Interviewer: The starting design is a 63-residue minibinder: MPLSEKGRRWRRMLEEAAENGGMSDLTRLFSRLLSEAENKEEAREILRVFAEVYREAQRREQQ
Its target is a PIN domain-containing protein from Algoriphagus: MVKIFLDTNVVIDLLGKRQPFFEDAKKFLILAQNGLARLFIAECSLGNLFYLAFEVYKIPQLEFSMHEFISICEIASSGKKVISQSLNSEFKDKEDGLQYYTALDNKMDFLITRDKKDFKYGYGKMPVLSPVEFFA

Predicted starting complex, target first:
């Protein structure tokens, strides 16, 4: 089954139903709910996800939305190797590097992000697409 | 697992789209095929073929 990794910002779009981005992002949930693909987020991103969702965006009814999301989405684990890979990489944002190498180490078929340029240093090892491109 | 007869046709179509129109034509054709899938088994096979073709096409652009 195809394995699809969502970056933190795409997950925020889902949790906050942020338009217009929500429209294509929600289709990933539909794929997973229908048993067509597996969705993943990095374990190392959960702290940042909670901070953004609860403190920055203050998403209403987030506890319910988070429980619902976790029932559909799987968590991809990473170890010390991923930390070293990100730190030694050309990624400007080392958190993006952590996500990228977690996805790569877990053999994801796609990494989904609204801003492909943030992941350009990883091009060629794993497909990186926006939700709009994936569902074009 | 081996592809179905339809799966082999989808692979050829997606490979040709990537060769002739690049990654944007590849993703547009994928989305059309996925929307036209008649059942979940077809949708899974289209997704699998898309993942395989996209990876191959992207590698060729890196060379």
């Amino acid at each position: 089954m195809v394995k699809i990794f969502l970056d933190t910002n795409v997950v925020i779009d889902l949790l906050g139903k942020r338009q217009p981005f929500f429209e294509d992002a929600k289709k990933f949930l539909i794929l997973a709910q229908n048993g067509l693909a597996r969705l993943f987020i990095a374990e190392c991103s959960l702290g940042n996800l909670f901070y953004l969702a609860f403190e920055v965006y203050k998403i209403p009814q987030l506890e319910f939305s988070m429980h619902e999301f976790i029932s559909i989405c799987e968590i991809a684990s990473s170890g010390k190797k991923v930390i070293s890979q990100s730190l030694n990489s050309e990624f400007k944002d080392k958190e993006d590097g952590l996500q990228y190498y977690t996805a790569l180490d877990n053999k994801m078929d796609f990494l989904i992000t609204r801003d492909k340029k943030d992941f350009k240093y990883g091009y060629g090892k794993m497909p990186v697409l926006s939700p709009v491109e994936f569902f074009a | 697992m081996p592809l179905s007869e339809k799966g082999r046709r989808w692979r050829r179509m997606l490979e040709e789209a990537a060769e002739n129109g690049g990654m944007s034509d590849l993703t547009r054709l994928f989305s059309r095929l996925l929307s036209e899938a008649e059942n979940k088994e077809e949708a899974r096979e289209i997704l699998r073929v898309f993942a395989e073709v996209y990876r191959e096409a992207q590698r060729r652009e890196q060379q």
How does the binder sit?

Designer: These structures and binding effects are computed estimates, not measurements. On binder helix 2, T27, R28, F30 and S31 meet the target's C-terminal residues, E133 to A136. On helix 3, K40, A43, R44 and L47 gather around target L36, while F50, A51 and Y54 cover target F110. Binder R55 and Q62 reach target P127 and G124, respectively.

Interviewer: Say we put F50W into the binder. Gain, loss, or no real change?

Designer: A large predicted loss. F50 rests against target F110 and F134, and the mutant cannot be placed reliably. Tryptophan may fit that space poorly.

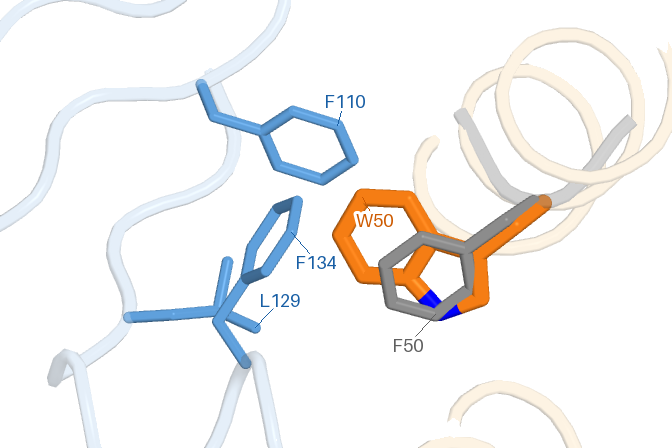
F50W overlaid on the earlier pose, with the old side chain gray, the new one orange, and target F110, L129 and F134 blue. Dashes in these pictures mark polar contacts in a single prediction; the discussion ignores those that don't recur across predictions.

Interviewer: How does A43G compare with the starting design?

Designer: It is predicted to outperform it, and becomes the template for further changes. Alanine leans on target L36, whereas glycine only grazes it. The contacts don't explain the gain.

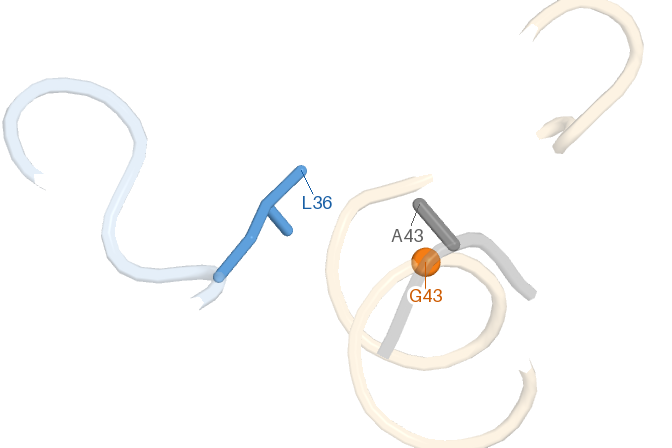
A43G beside target L36.

Interviewer: True or false: A51V with Q62T would outperform the template.

Designer: False, it is expected to do far worse. Valine keeps alanine's contacts with target D109 and F110 and adds V2, while position 62 loses its faint touch on target Y123 and G124. Crowding at 51 is plausible, but neither change is isolated.

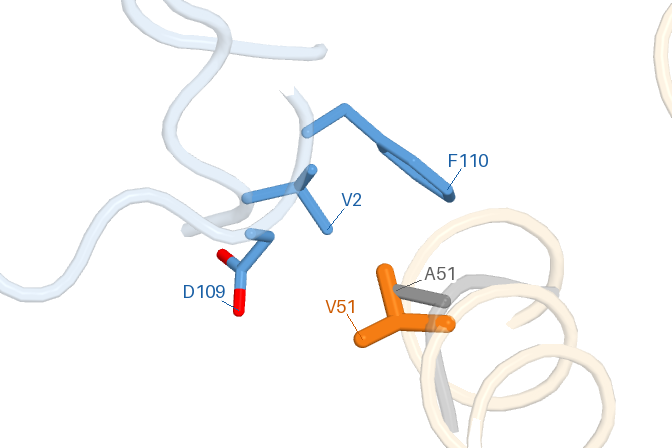
A51V among target V2, D109 and F110.

Interviewer: Is L34F with A51R likely to gain or lose affinity?

Designer: It is predicted to lose a great deal. Binder L34 only brushes target L31 and L36, and A51 sits against target D109 and F110. With both enlarged, no dependable pose emerges, perhaps for lack of room.

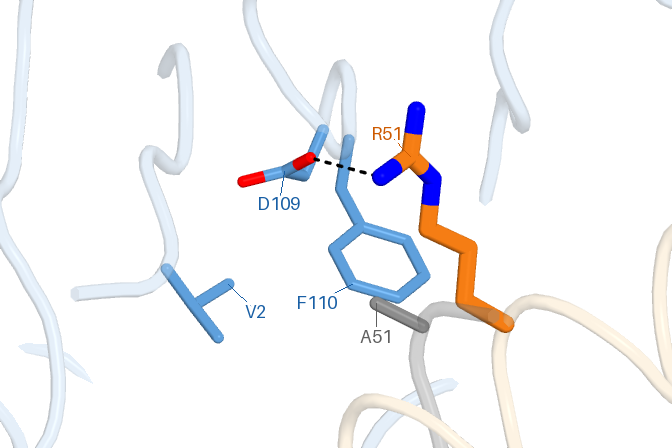
A51R with target V2, D109 and F110.

Interviewer: What is the expected outcome of R44M with L47I?

Designer: Much weaker predicted binding. Methionine touches target M1 and L36 but cannot replace arginine's hydrogen bond to the G35 backbone. Isoleucine keeps target V2 and L36 but loses F134, and binder A51 and Y54 lose target D109 and F110, respectively. Either change could contribute.

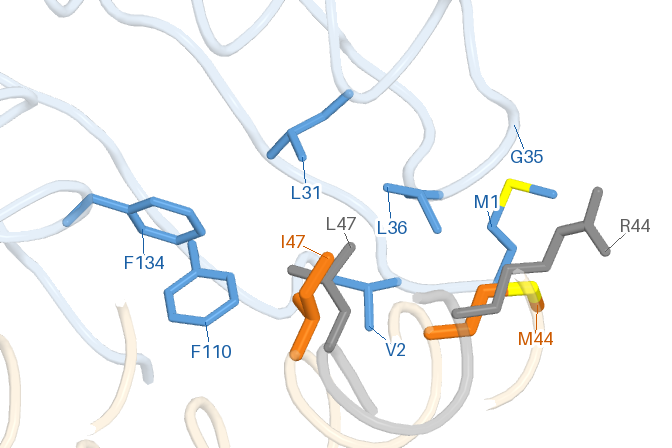
R44M and L47I near target M1, V2, G35, L36 and F134.

Interviewer: Suppose we introduce Y54K and R55M. Gain, loss, or neither?

Designer: A heavy computed loss, with no reliable placement. Y54 lies across target F110, P127 and L129, and R55 hydrogen-bonds to the target's K125 backbone. Lysine probably suits that nonpolar patch poorly, and methionine cannot donate the bond.

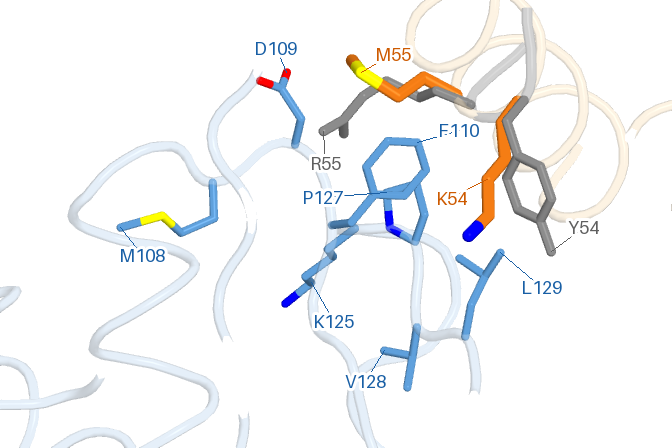
Y54K and R55M overlaid on the earlier pose, near target F110, K125, P127 and L129.

Interviewer: How does R55W alone compare with the template?

Designer: Its predicted affinity falls far short. Tryptophan spreads along target G124 to P127 but gives up the K125 hydrogen bond. Binder L47 also loses target F134, and A51 loses target D109, so the bulky ring may shift the helix.

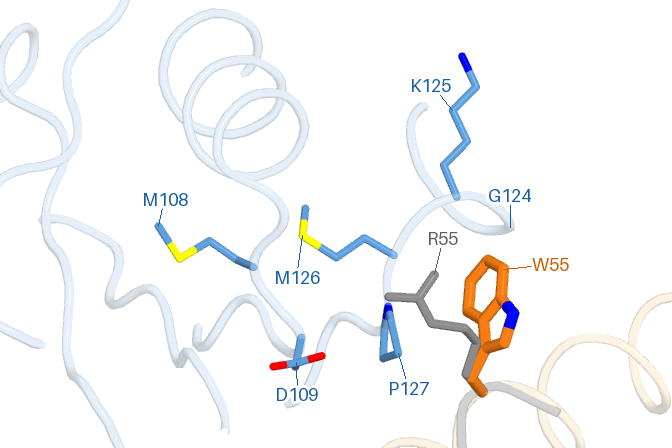
R55W beside target G124, K125, M126 and P127.

Interviewer: True or false: L47W would beat the template.

Designer: False, it is modelled as far weaker. L47 nestles among target V2, L36 and F134, whereas the mutant has no convincing pose. Tryptophan presumably has the wrong shape for that spot.

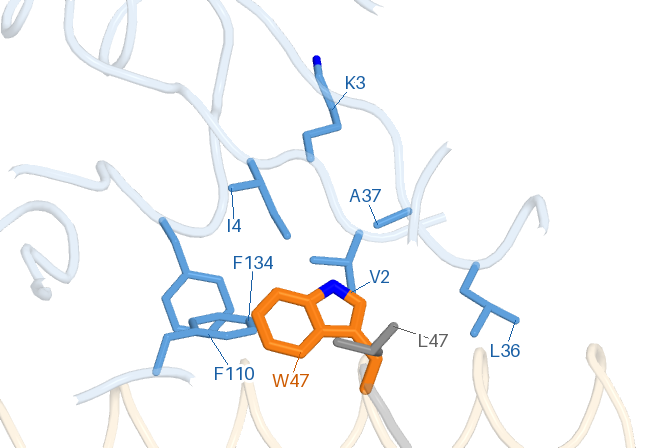
L47W overlaid on the earlier pose, among target V2, L36, A37 and F134.

Interviewer: Would L47I by itself gain or lose affinity?

Designer: It is expected to lose heavily. Isoleucine keeps target V2 and L36 and trades F134 for target L31, while binder A51 loses target D109. The two side chains are the same size, so the position of the branch seems to matter.

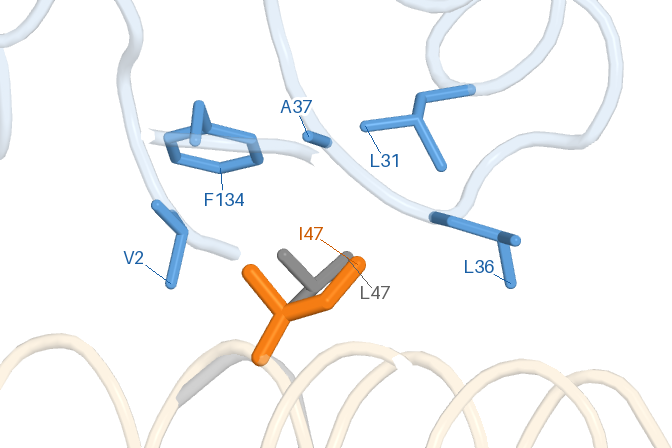
L47I among target V2, L31, L36 and F134.

Interviewer: What should we expect from F30Y?

Designer: About the same predicted binding, so the template keeps F30. The ring still meets target F134, and tyrosine adds a hydrogen bond to its backbone. Elsewhere, binder Q62 gains target Y123 and Y54 loses target F110, so the effects may cancel.

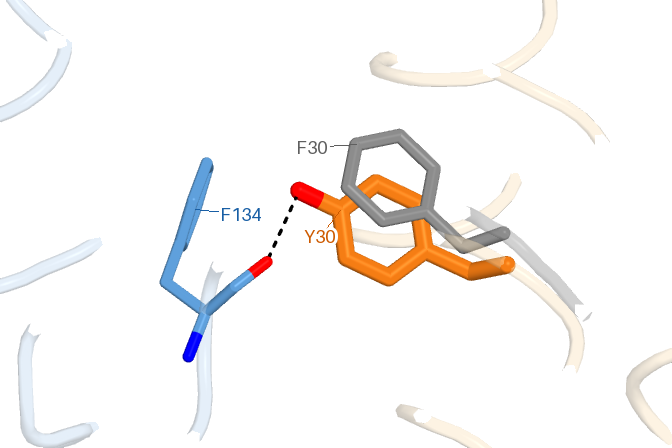
F30Y beside target F134.

Interviewer: Say we make Y54F. Gain, loss, or no real change?

Designer: A predicted loss. Both rings contact target F110, P127 and L129. The hydroxyl appears to help, though the contacts don't show how.

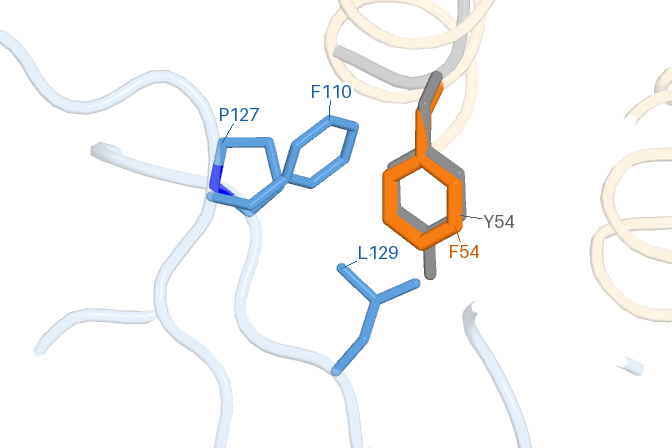
Y54F with target F110, P127 and L129.

Interviewer: How does the mutant with F50V and R55F measure up?

Designer: It falls far below the template in predicted affinity, and its placement is uncertain. Valine probably cannot span target F110 and F134 as F50 does, and phenylalanine at 55 cannot make arginine's bond to target K125.

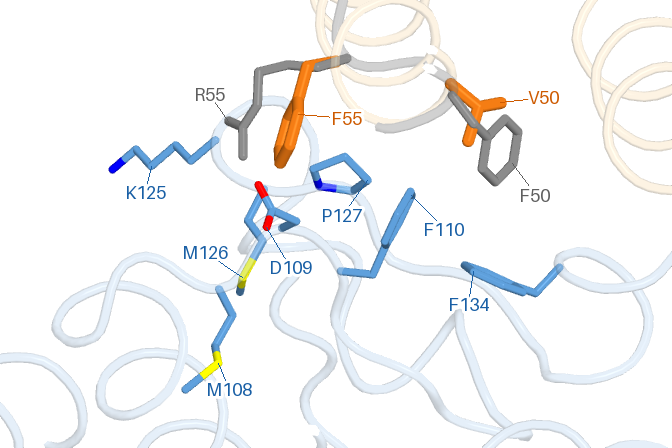
F50V and R55F overlaid on the earlier pose, near target F110, K125, P127 and F134.

Interviewer: True or false: F30L with A51E would bind better than the template.

Designer: False, it is computed to be far worse, without a trustworthy pose. F30L removes a ring from target F134, and A51E puts a larger, negative side chain where alanine meets target D109 and F110. Charge repulsion may contribute, but the effects cannot be separated.

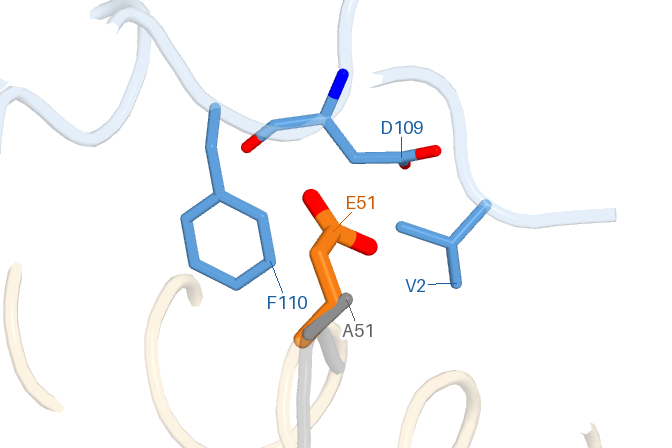
A51E overlaid on the earlier pose, near target V2, D109 and F110.

Interviewer: Is R48E with R59E likely to gain or lose affinity?

Designer: It is predicted to gain, and both changes join A43G in the template. R48 hardly reaches target V2, whereas E48 rests against it. Binder L47 gains target A37, and R55 loses target P127. Position 59 has no lasting contact before or after. Closer packing or the more negative overall charge could be responsible.

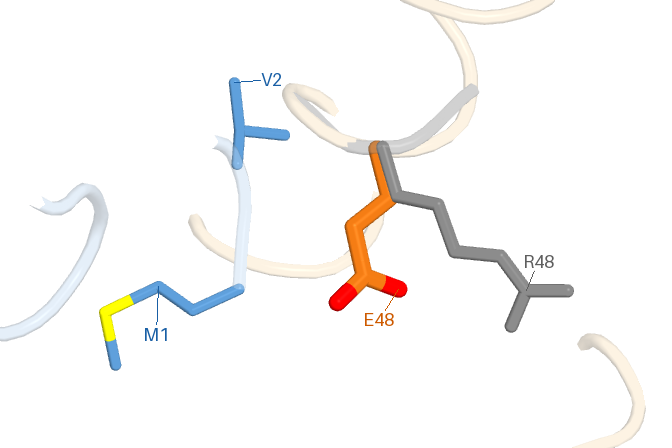
R48E beside target M1 and V2.

Interviewer: What is the likely outcome of D25A with S31N?

Designer: Improved binding is predicted, so both are carried forward. In the template, binder S31 hydrogen-bonds to the target's F135 backbone. The longer asparagine bonds to the backbone of target F134 and A136 while lying against F135. Binder E48 also gains a bond to the target's M1 backbone, though L47 loses target F134. Position 25 makes no stable contact either way, but alanine may help by favoring the helix.

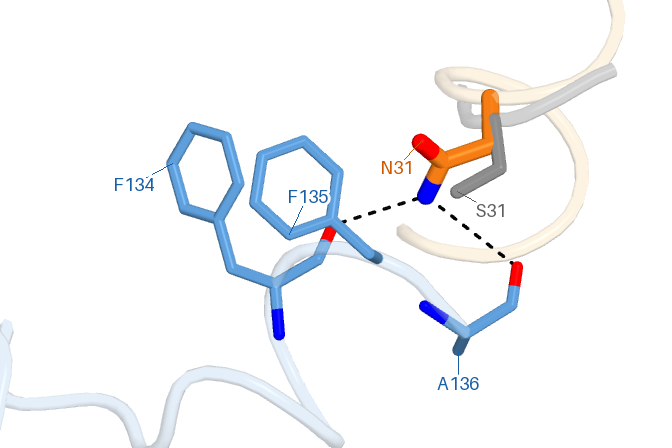
S31N with target F134, F135 and A136.

Interviewer: Suppose we add R44F and E48L. Gain, loss, or neither?

Designer: A large modelled loss. Phenylalanine leaves target G35 and L36 for M1, and leucine only skims target V2. The hydrogen bonds to the target backbone at G35 and M1 both vanish, which plausibly accounts for the drop.

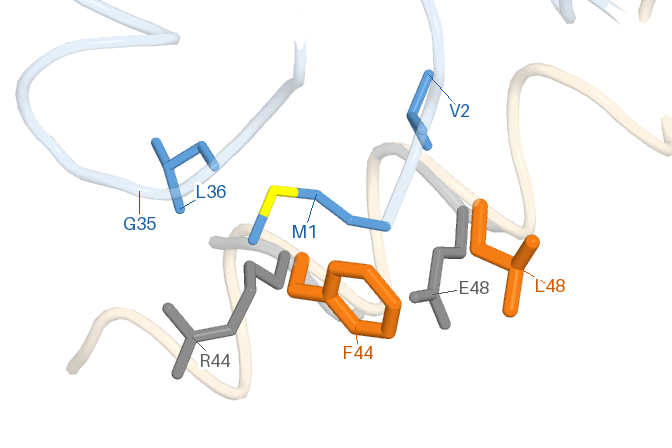
R44F and E48L near target M1, V2, G35 and L36.

Interviewer: How does L47P with F50M compare with the template?

Designer: It is expected to bind far more weakly, and no clear pose is found. Here L47 contacts target V2, L36 and A37, and F50 contacts target F110 and F134. Proline probably disrupts helix 3, while flexible methionine may be a poor substitute for the ring.

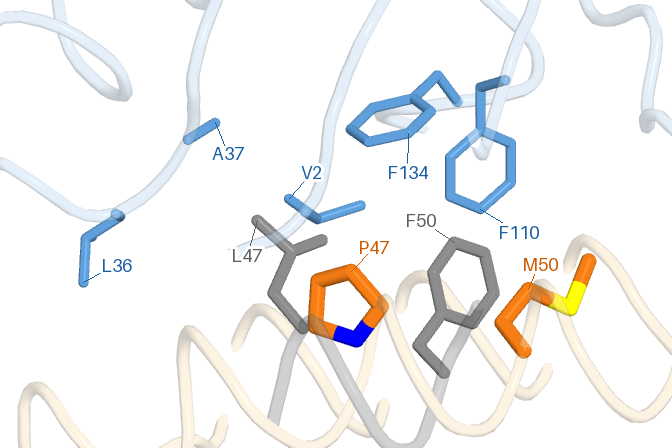
L47P and F50M near target V2, L36, A37, F110 and F134.

Interviewer: Which design comes out best overall?

Designer: The one carrying D25A, S31N, A43G, R48E and R59E. It is predicted to bind far better than the start, with a confidently modelled interface. Its sequence is: MPLSEKGRRWRRMLEEAAENGGMSALTRLFNRLLSEAENKEEGREILEVFAEVYREAQEREQQ

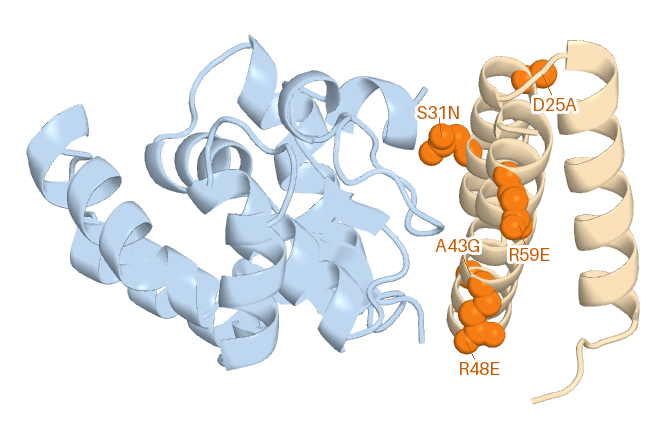
The final complex, with the target pale blue, the binder pale orange, and side chains that differ from the start as orange spheres.

Interviewer: What does this target want from a binder?

Designer: The predictions favor a closely fitted nonpolar center. That means leucine at 47 against target V2, L36 and A37, phenylalanine at 50 across target F110 and F134, and tyrosine at 54 over target F110, P127 and L129. Small alanine seems to suit 51, although its replacements all come paired with other changes. Position 30 accepts phenylalanine or tyrosine against target F134.

Around that center, they favor polar side chains that reach the target's backbone: binder N31 to F134 and A136, R44 to G35, and E48 to M1. Arginine also suits 55, where it ends up in a salt bridge with target D109. Glycine is preferred to alanine at 43, for reasons that are unclear.

They argue against tryptophan at 47, 50 or 55, against replacing the hydrogen-bonding side chains at 44, 48 and 55 with nonpolar ones, and against even such conservative changes as L47I and Y54F.